# Side-chain swaps in a minibinder against a Citricoccus cytoplasmic protein

The target is a cytoplasmic protein from Citricoccus, or possibly one domain of it: MSQDPTETDGDLYATIFENEKVRVLEYRDTPGTRTHKHHHGDSLMVTLSDFQREITVAGSTRPVPLAANQVQWLPAQDHVGHNVGTTDTHVLFVELK

The starting minibinder has 91 residues: MKFKFKSKSSKKKFKRLGRAFEYLKIILNNLIGVKSPQELKAYELLVELFEELIEELFRENPEFKEEYKKMAKGMLKFFREGLKEMKKALQ

Backbone model:
Amino acid sequence: MSQDPTETDGDLYATIFENEKVRVLEYRDTPGTRTHKHHHGDSLMVTLSDFQREITVAGSTRPVPLAANQVQWLPAQDHVGHNVGTTDTHVLFVELK
Amino acid sequence: MKFKFKSKSSKKKFKRLGRAFEYLKIILNNLIGVKSPQELKAYELLVELFEELIEELFRENPEFKEEYKKMAKGMLKFFREGLKEMKKALQ
Repeated sequence: MSQDPTETDGDLYATIFENEKVRVLEYRDTPGTRTHKHHHGDSLMVTLSDFQREITVAGSTRPVPLAANQVQWLPAQDHVGHNVGTTDTHVLFVELK
Repeated sequence: MKFKFKSKSSKKKFKRLGRAFEYLKIILNNLIGVKSPQELKAYELLVELFEELIEELFRENPEFKEEYKKMAKGMLKFFREGLKEMKKALQ
């Protein structure tokens, strides 16, 4: 079964705001960090740093280089993230419940 | 910023409010880029969450300067007006 990121990678994900309809997770890592496989529900992904990551979904890996202060829609998925750049990852996930 | 607080709990909650506003401002700067009803819904729910946090904080800490409450409510009002326009645009 898919696992919650605060359980699989609780040292990297923190719940910073939450009510009955939405949860905001703050994610931070450093170059080289690789997460366990975890599940995000439908969410806005908000970048707070420049970073270069690889995202693996169902065994397929793709590069995700993003600039700070961007917002992207993230459809519900299970994935593994890997910081392959030289900068820290700092991201918010605004998850719909 | 120098504030007198009745308790350490009030100081901790004020720092939480400041962090929330910093993040909300970044998100608000991206509102014009909203492309879908799902994104808009996420923004709407985020505004509801921040309104709840603001109301709770100022209820529990009536000593906070009124200017901060006005600033907070003004920012949420601006965000809600922007969401209303984006909702029309996505219909």

The site lies mostly on the target's strands. It combines nonpolar residues, including Ile16, Phe17, Val22, Leu44, Trp73, Leu92 and Val94, with polar ones such as Asn19, Lys21 and Glu26. The binder meets it with its first two helices. All structures and binding effects here are computed rather than measured, and may be mistaken.

Each mutant is compared with the parent, the best design so far. Swapped residues belong to the binder, and the residues they touch belong to the target.

## Tryptophan in place of Gln38, aspartate in place of Glu52

On helix 2, Gln38 rests against the target's Trp73, and Glu52 hydrogen-bonds to its Asn19. Once these swaps are introduced, the predicted interaction weakens. Trp38 still touches Trp73, but Asp52 has no steady partner, and the binder's Leu49 also loses Asn19. Aspartate is probably too short to reach, though either swap could cause the decline.

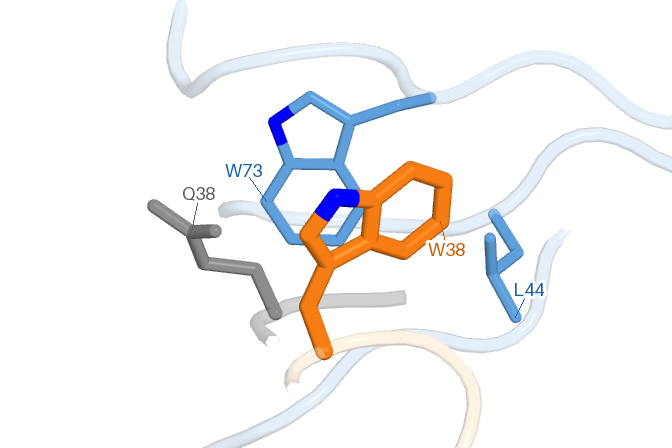
Tryptophan in place of Gln38, near the target's Leu44 and Trp73, with the old side chain gray, the new one orange and target residues blue. Dashes in these pictures mark polar contacts in a single prediction; only those that persist from model to model count as bonds in the text.

## Valine in place of Ala42, histidine in place of Glu48

Ala42 sits against the target's Leu44, while Glu48 forms a salt bridge with its Lys21. This form of the binder is predicted to grip the target far less tightly, and no reliable pose emerges. Branched valine may crowd the interface, and histidine lacks the negative charge that suits lysine.

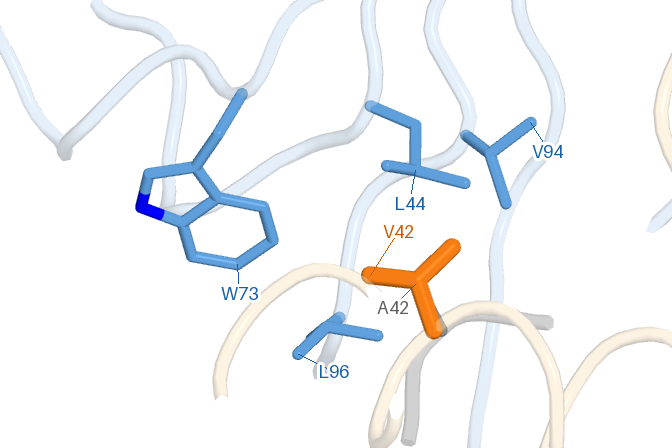
Valine in place of Ala42, overlaid on the parent's pose near the target's Leu44, Trp73, Val94 and Leu96.

## Glutamine in place of Ala20, isoleucine in place of Leu49

Ala20, on helix 1, touches the target's Phe17. Leu49, on helix 2, meets Phe17, Asn19 and Val22. The mutant gains predicted affinity and becomes the parent.

Gln20 lies against Ile16 and hydrogen-bonds to its backbone, while Ile49 retains only Phe17. The binder's Ala42 and Leu45 loosen from Leu44 and Val22, respectively, and the Lys21 salt bridge disappears. The new hydrogen bond may outweigh these losses, although neither swap is tested alone.

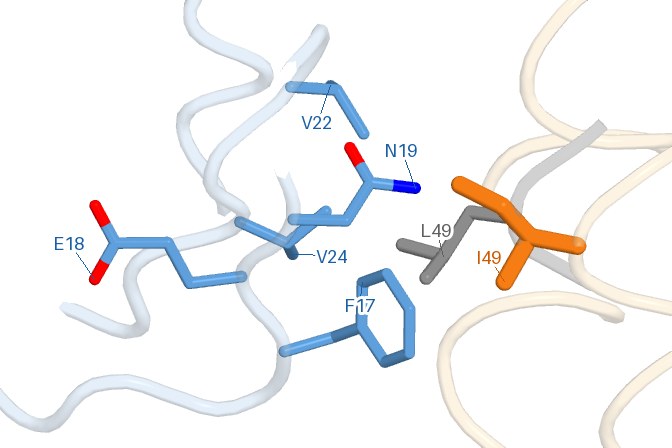
Isoleucine in place of Leu49, near the target's Phe17, Asn19 and Val22.

## Glutamate in place of Gln20, leucine in place of Asn30

Gln20 bonds to the target's Ile16 backbone, and Asn30, also on helix 1, touches its Val46. These swaps weaken predicted binding. Leu30 meets Asn69 and some nonpolar packing improves, but Glu20 only grazes Ile16 and Phe17. Unlike glutamine's amide, a carboxylate cannot donate a hydrogen bond to a backbone carbonyl, which may explain the loss.

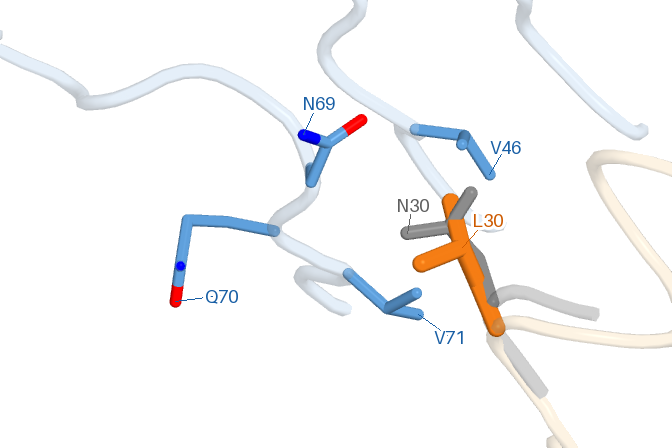
Leucine in place of Asn30, near the target's Val46, Asn69 and Val71.

## Serine in place of Tyr23, tyrosine in place of Ala42

Tyr23, on helix 1, lies against the target's Ile16, Glu26 and Leu92 and hydrogen-bonds to Glu26. Ala42 now only brushes Leu44, Val94 and Leu96. Once both swaps are made, the modelled interaction weakens sharply, leaving no dependable pose. Serine probably cannot fill the ring's space, while tyrosine may be too large for position 42.

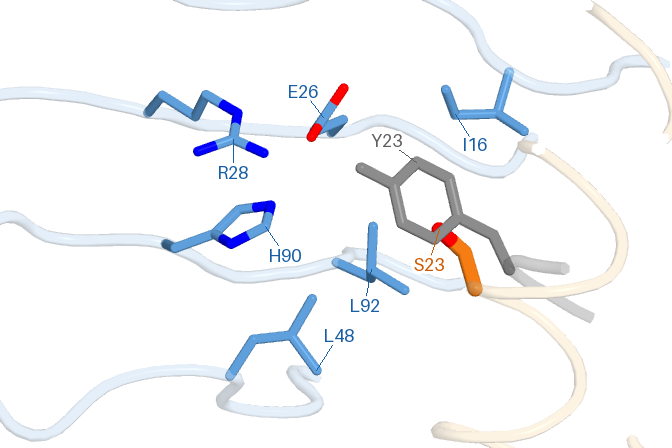
Serine in place of Tyr23, overlaid on the parent's pose near the target's Ile16, Glu26 and Leu92.

## Aspartate in place of Tyr23, glutamate in place of Gln38

Tyr23 supplies ring packing and the bond to the target's Glu26, while Gln38 touches its Trp73. This form is expected to grip much less tightly, and its placement is uncertain. Aspartate removes the ring and would bring a negative charge near Glu26, making it the likelier culprit.

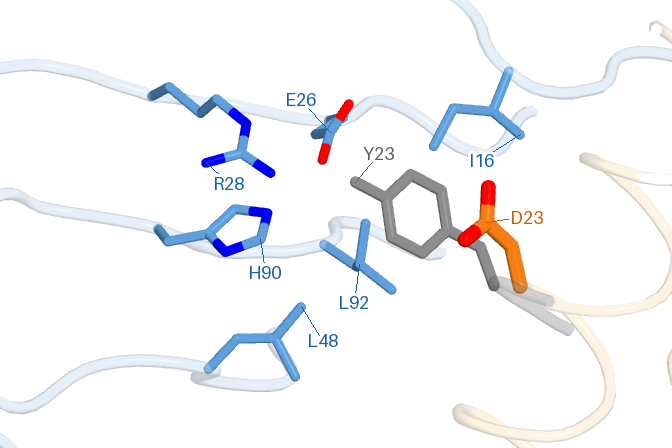
Aspartate in place of Tyr23, near the target's Ile16, Glu26 and Leu92.

## Phenylalanine in place of Gln20, methionine in place of Leu53

Gln20 holds the target's Ile16 backbone, whereas Leu53, on helix 2, just reaches Phe17. The mutant loses much of its predicted affinity.

Met53 packs against Phe17, but Phe20 finds no lasting contact and the pose shifts. The binder's Tyr23 leaves Ile16 and Glu26 for the target's Leu48, and its Ile27 leaves Leu92. Its Arg19 also approaches the target's like-charged Arg28. A bulky nonpolar group at position 20 may unsettle helix 1.

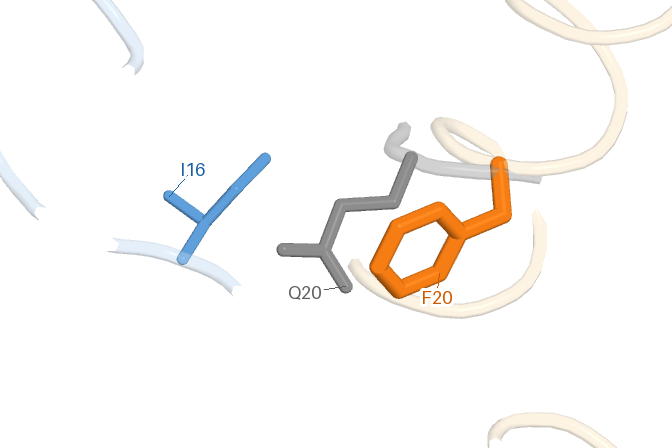
Phenylalanine in place of Gln20, near the target's Ile16, with the parent overlaid on the new pose.

## Methionine in place of Glu39, phenylalanine in place of Leu46

On helix 2, Glu39 touches the target's Leu44 and Leu46 touches its Val94. The swaps greatly weaken predicted binding. Yet Met39 adds Val71, Phe46 adds Val22 and Val24, and further contacts form elsewhere. The contacts do not explain this result: touching more residues need not mean fitting better.

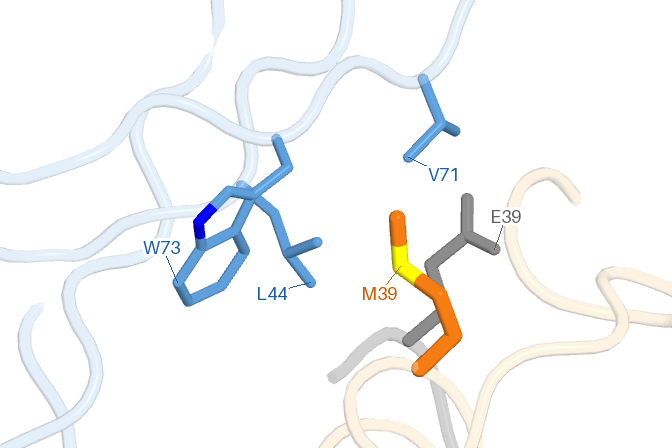
Methionine in place of Glu39, near the target's Leu44, Val71 and Trp73.

## Threonine in place of Ile27, phenylalanine in place of Ala42

Ile27, on helix 1, covers the target's Leu92 and Val94, while Ala42 lightly touches Leu44, Val94 and Leu96. With these swaps, the computed interaction weakens drastically and no trustworthy pose remains. Threonine would put a hydroxyl on a nonpolar patch. Every enlargement of Ala42 has also accompanied a lost pose, suggesting limited room, though always alongside another swap.

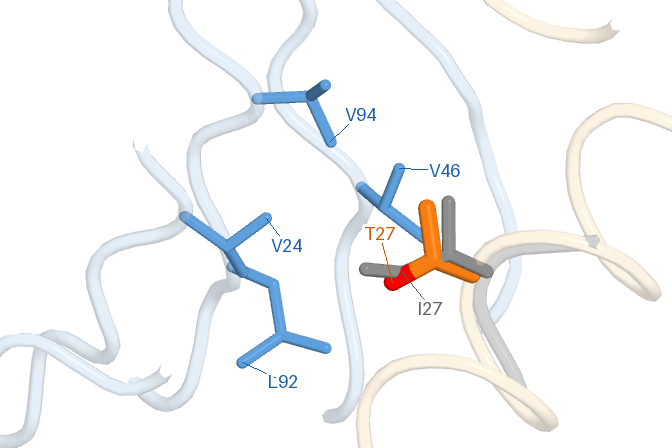
Threonine in place of Ile27, overlaid on the parent's pose near the target's Val24, Val46, Leu92 and Val94.

## Methionine in place of both Ile27 and Leu31

Ile27 meets the target's Leu92 and Val94, and Leu31, one turn along, meets Val71. The double-methionine form is predicted to grip less tightly. Met27 trades Val94 for Val24 and Val46, while Met31 merely skims its neighbors. The branched originals probably fit this surface more snugly than flexible methionines do.

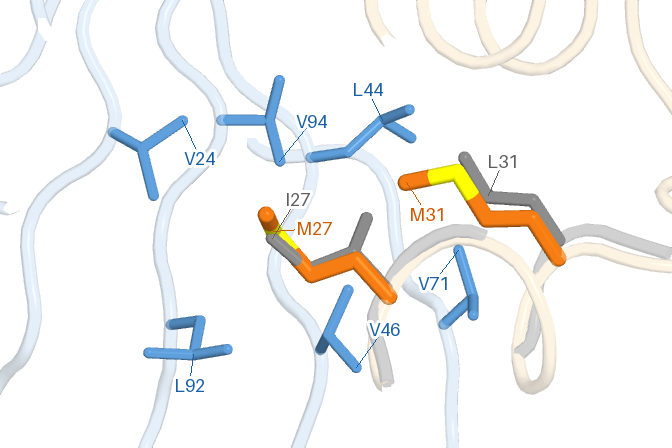
Methionines in place of Ile27 and Leu31, near the target's Val24, Leu44, Val46, Val71, Leu92 and Val94.

## Leucine in place of Gln20, phenylalanine in place of Leu46

Gln20 bonds to the target's Ile16 backbone, and Leu46 rests on its Val94. This mutant suffers a large loss of predicted affinity.

Phe46 keeps Val94, but Leu20 has no steady partner. The pose shifts much as it does with Phe20, pulling the binder's Tyr23 off Ile16 and Glu26 and its Ile27 off Leu92. That repetition implicates nonpolar bulk at position 20, although Phe46 now appears in two poor mutants as well.

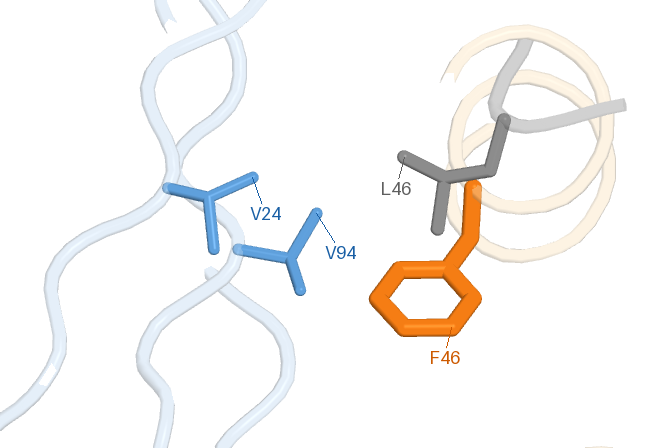
Phenylalanine in place of Leu46, near the target's Val24 and Val94.

## Leucine in place of Asn30, alanine in place of Ile49

Asn30 touches the target's Val46, and Ile49 touches its Phe17. Together the swaps strengthen predicted binding, and this mutant becomes the parent.

Leu30 meets Asn69, and Ala49 still reaches Phe17. The binder's Leu31 and Ala42 pack against Leu44, and its Glu48 regains the salt bridge to Lys21. The smaller alanine may let helix 2 settle closer. Leu30's presence here also suggests that Glu20 was the liability in their earlier pairing.

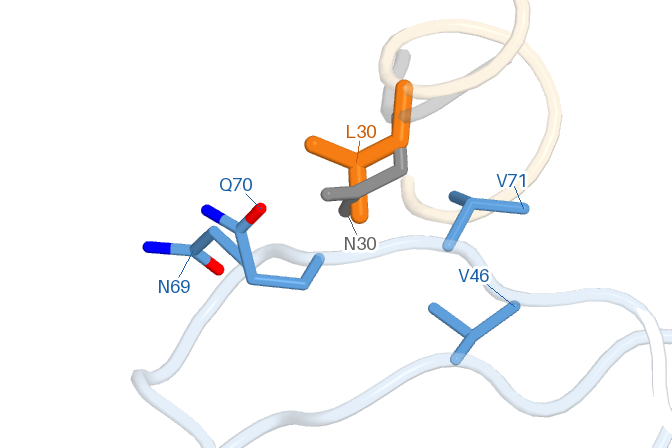
Leucine in place of Asn30, beside the target's Val46, Asn69 and Val71.

## Methionine in place of Leu30, aspartate in place of Glu52

Leu30 lies against the target's Asn69, and Glu52 hydrogen-bonds to its Asn19. Once these swaps are introduced, the predicted interaction persists essentially unaltered, and the parent stays. Met30 spreads across Val46, Asn69 and Val71, while Asp52 again loses its partner. Either extra packing offsets the missing bond, or that bond contributes little here.

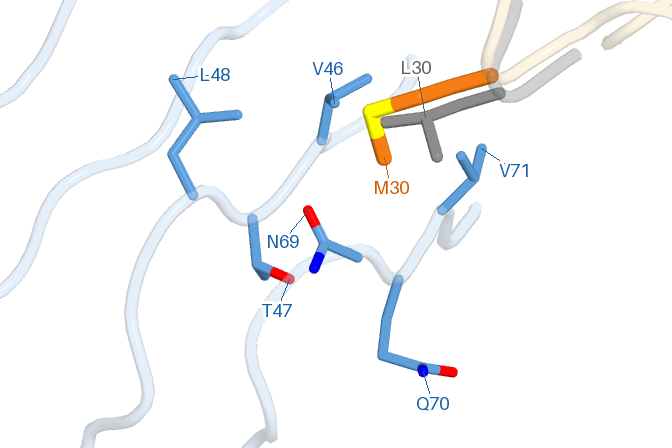
Methionine in place of Leu30, near the target's Val46, Asn69 and Val71.

## Glutamate in place of both Gln38 and Phe58

Gln38 touches the target's Trp73. Phe58, farther along helix 2, has no regular contact with the target. This form is predicted to grip more tightly and becomes the parent.

Glu38 still rests on Trp73 and Glu58 remains without a partner, so the contacts offer no explanation. Glu38 is at least tolerated here, which points to Asp23 as the problem in their earlier pairing.

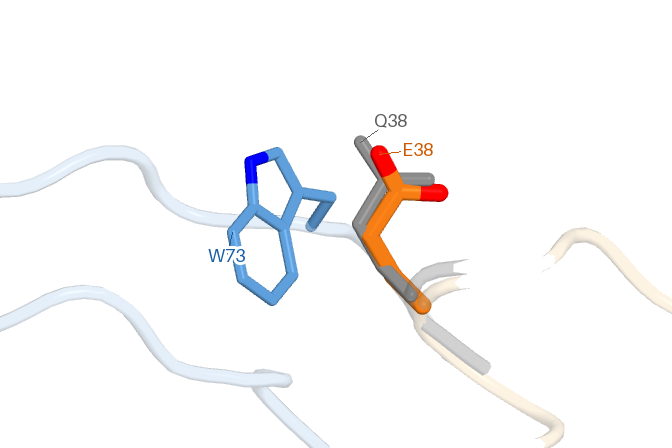
Glutamate in place of Gln38, beside the target's Trp73.

## Lysine in place of Ser9, isoleucine in place of Leu24

On helix 1, Ser9 makes no steady contact and Leu24 grazes the target's Val24. The mutant roughly keeps its predicted affinity, and the parent is retained. Lys9 likewise has no partner, while Ile24 meets Phe17. Exchanging similar nonpolar side chains at this lightly engaged position seems to matter little.

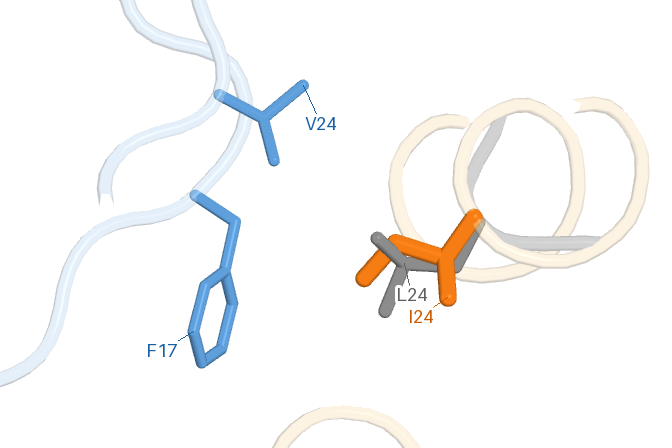
Isoleucine in place of Leu24, near the target's Phe17 and Val24.

## Leucine in place of Lys41, arginine in place of Leu53

On helix 2, Lys41 brushes the target's Leu96, and Leu53 packs against its Phe17. These swaps severely weaken predicted binding. Leu41 touches Leu96 just as lightly, but Arg53 loses Phe17. Replacing a nonpolar partner for that ring with a charged one is the likelier cause.

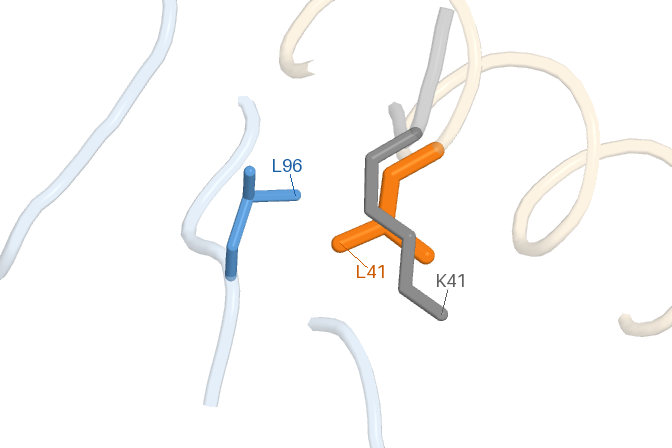
Leucine in place of Lys41, near the target's Leu96.

## What this target wants from a binder

The best design carries Gln20, Leu30, Glu38, Ala49 and Glu58. It has a confidently modelled interface and is predicted to bind far better than the starting binder.

Its sequence is: MKFKFKSKSSKKKFKRLGRQFEYLKIILNLLIGVKSPEELKAYELLVEAFEELIEELERENPEFKEEYKKMAKGMLKFFREGLKEMKKALQ

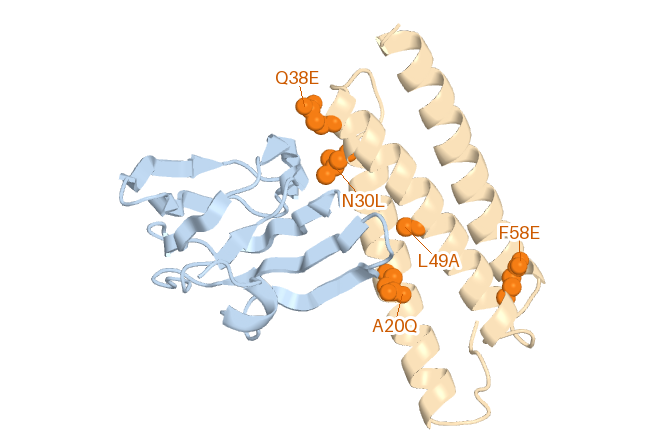
The final complex, with the target pale blue, the binder pale orange and side chains that differ from the start as orange spheres.

Because the swaps come in pairs, preferences at single positions remain inferences. On helix 1, the predictions favor glutamine at 20 to bond with the target's Ile16 backbone, and tyrosine at 23 to cover Ile16 and Leu92 while bonding to Glu26. They favor branched nonpolar residues at 27, against Leu92 and Val94, and at 31, against Leu44 and Val71. Leucine or methionine suits position 30, beside Asn69.

On helix 2, they favor small alanines at 42, facing the target's Leu44, and at 49, facing Phe17. Leucines at 45, 46 and 53 cover Val22, Val94 and Phe17, respectively. Glutamates at 38 and 39 lie against Trp73 and Leu44, while those at 48 and 52 pair with Lys21 and Asn19, the latter bond perhaps being dispensable.

The predictions argue against enlarging the binder's Ala42, replacing Tyr23 with a small polar residue, or putting an acidic or bulky nonpolar side chain at 20. Threonine at 27, phenylalanine at 46 and arginine at 53 also appear only in mutants predicted to bind much more weakly.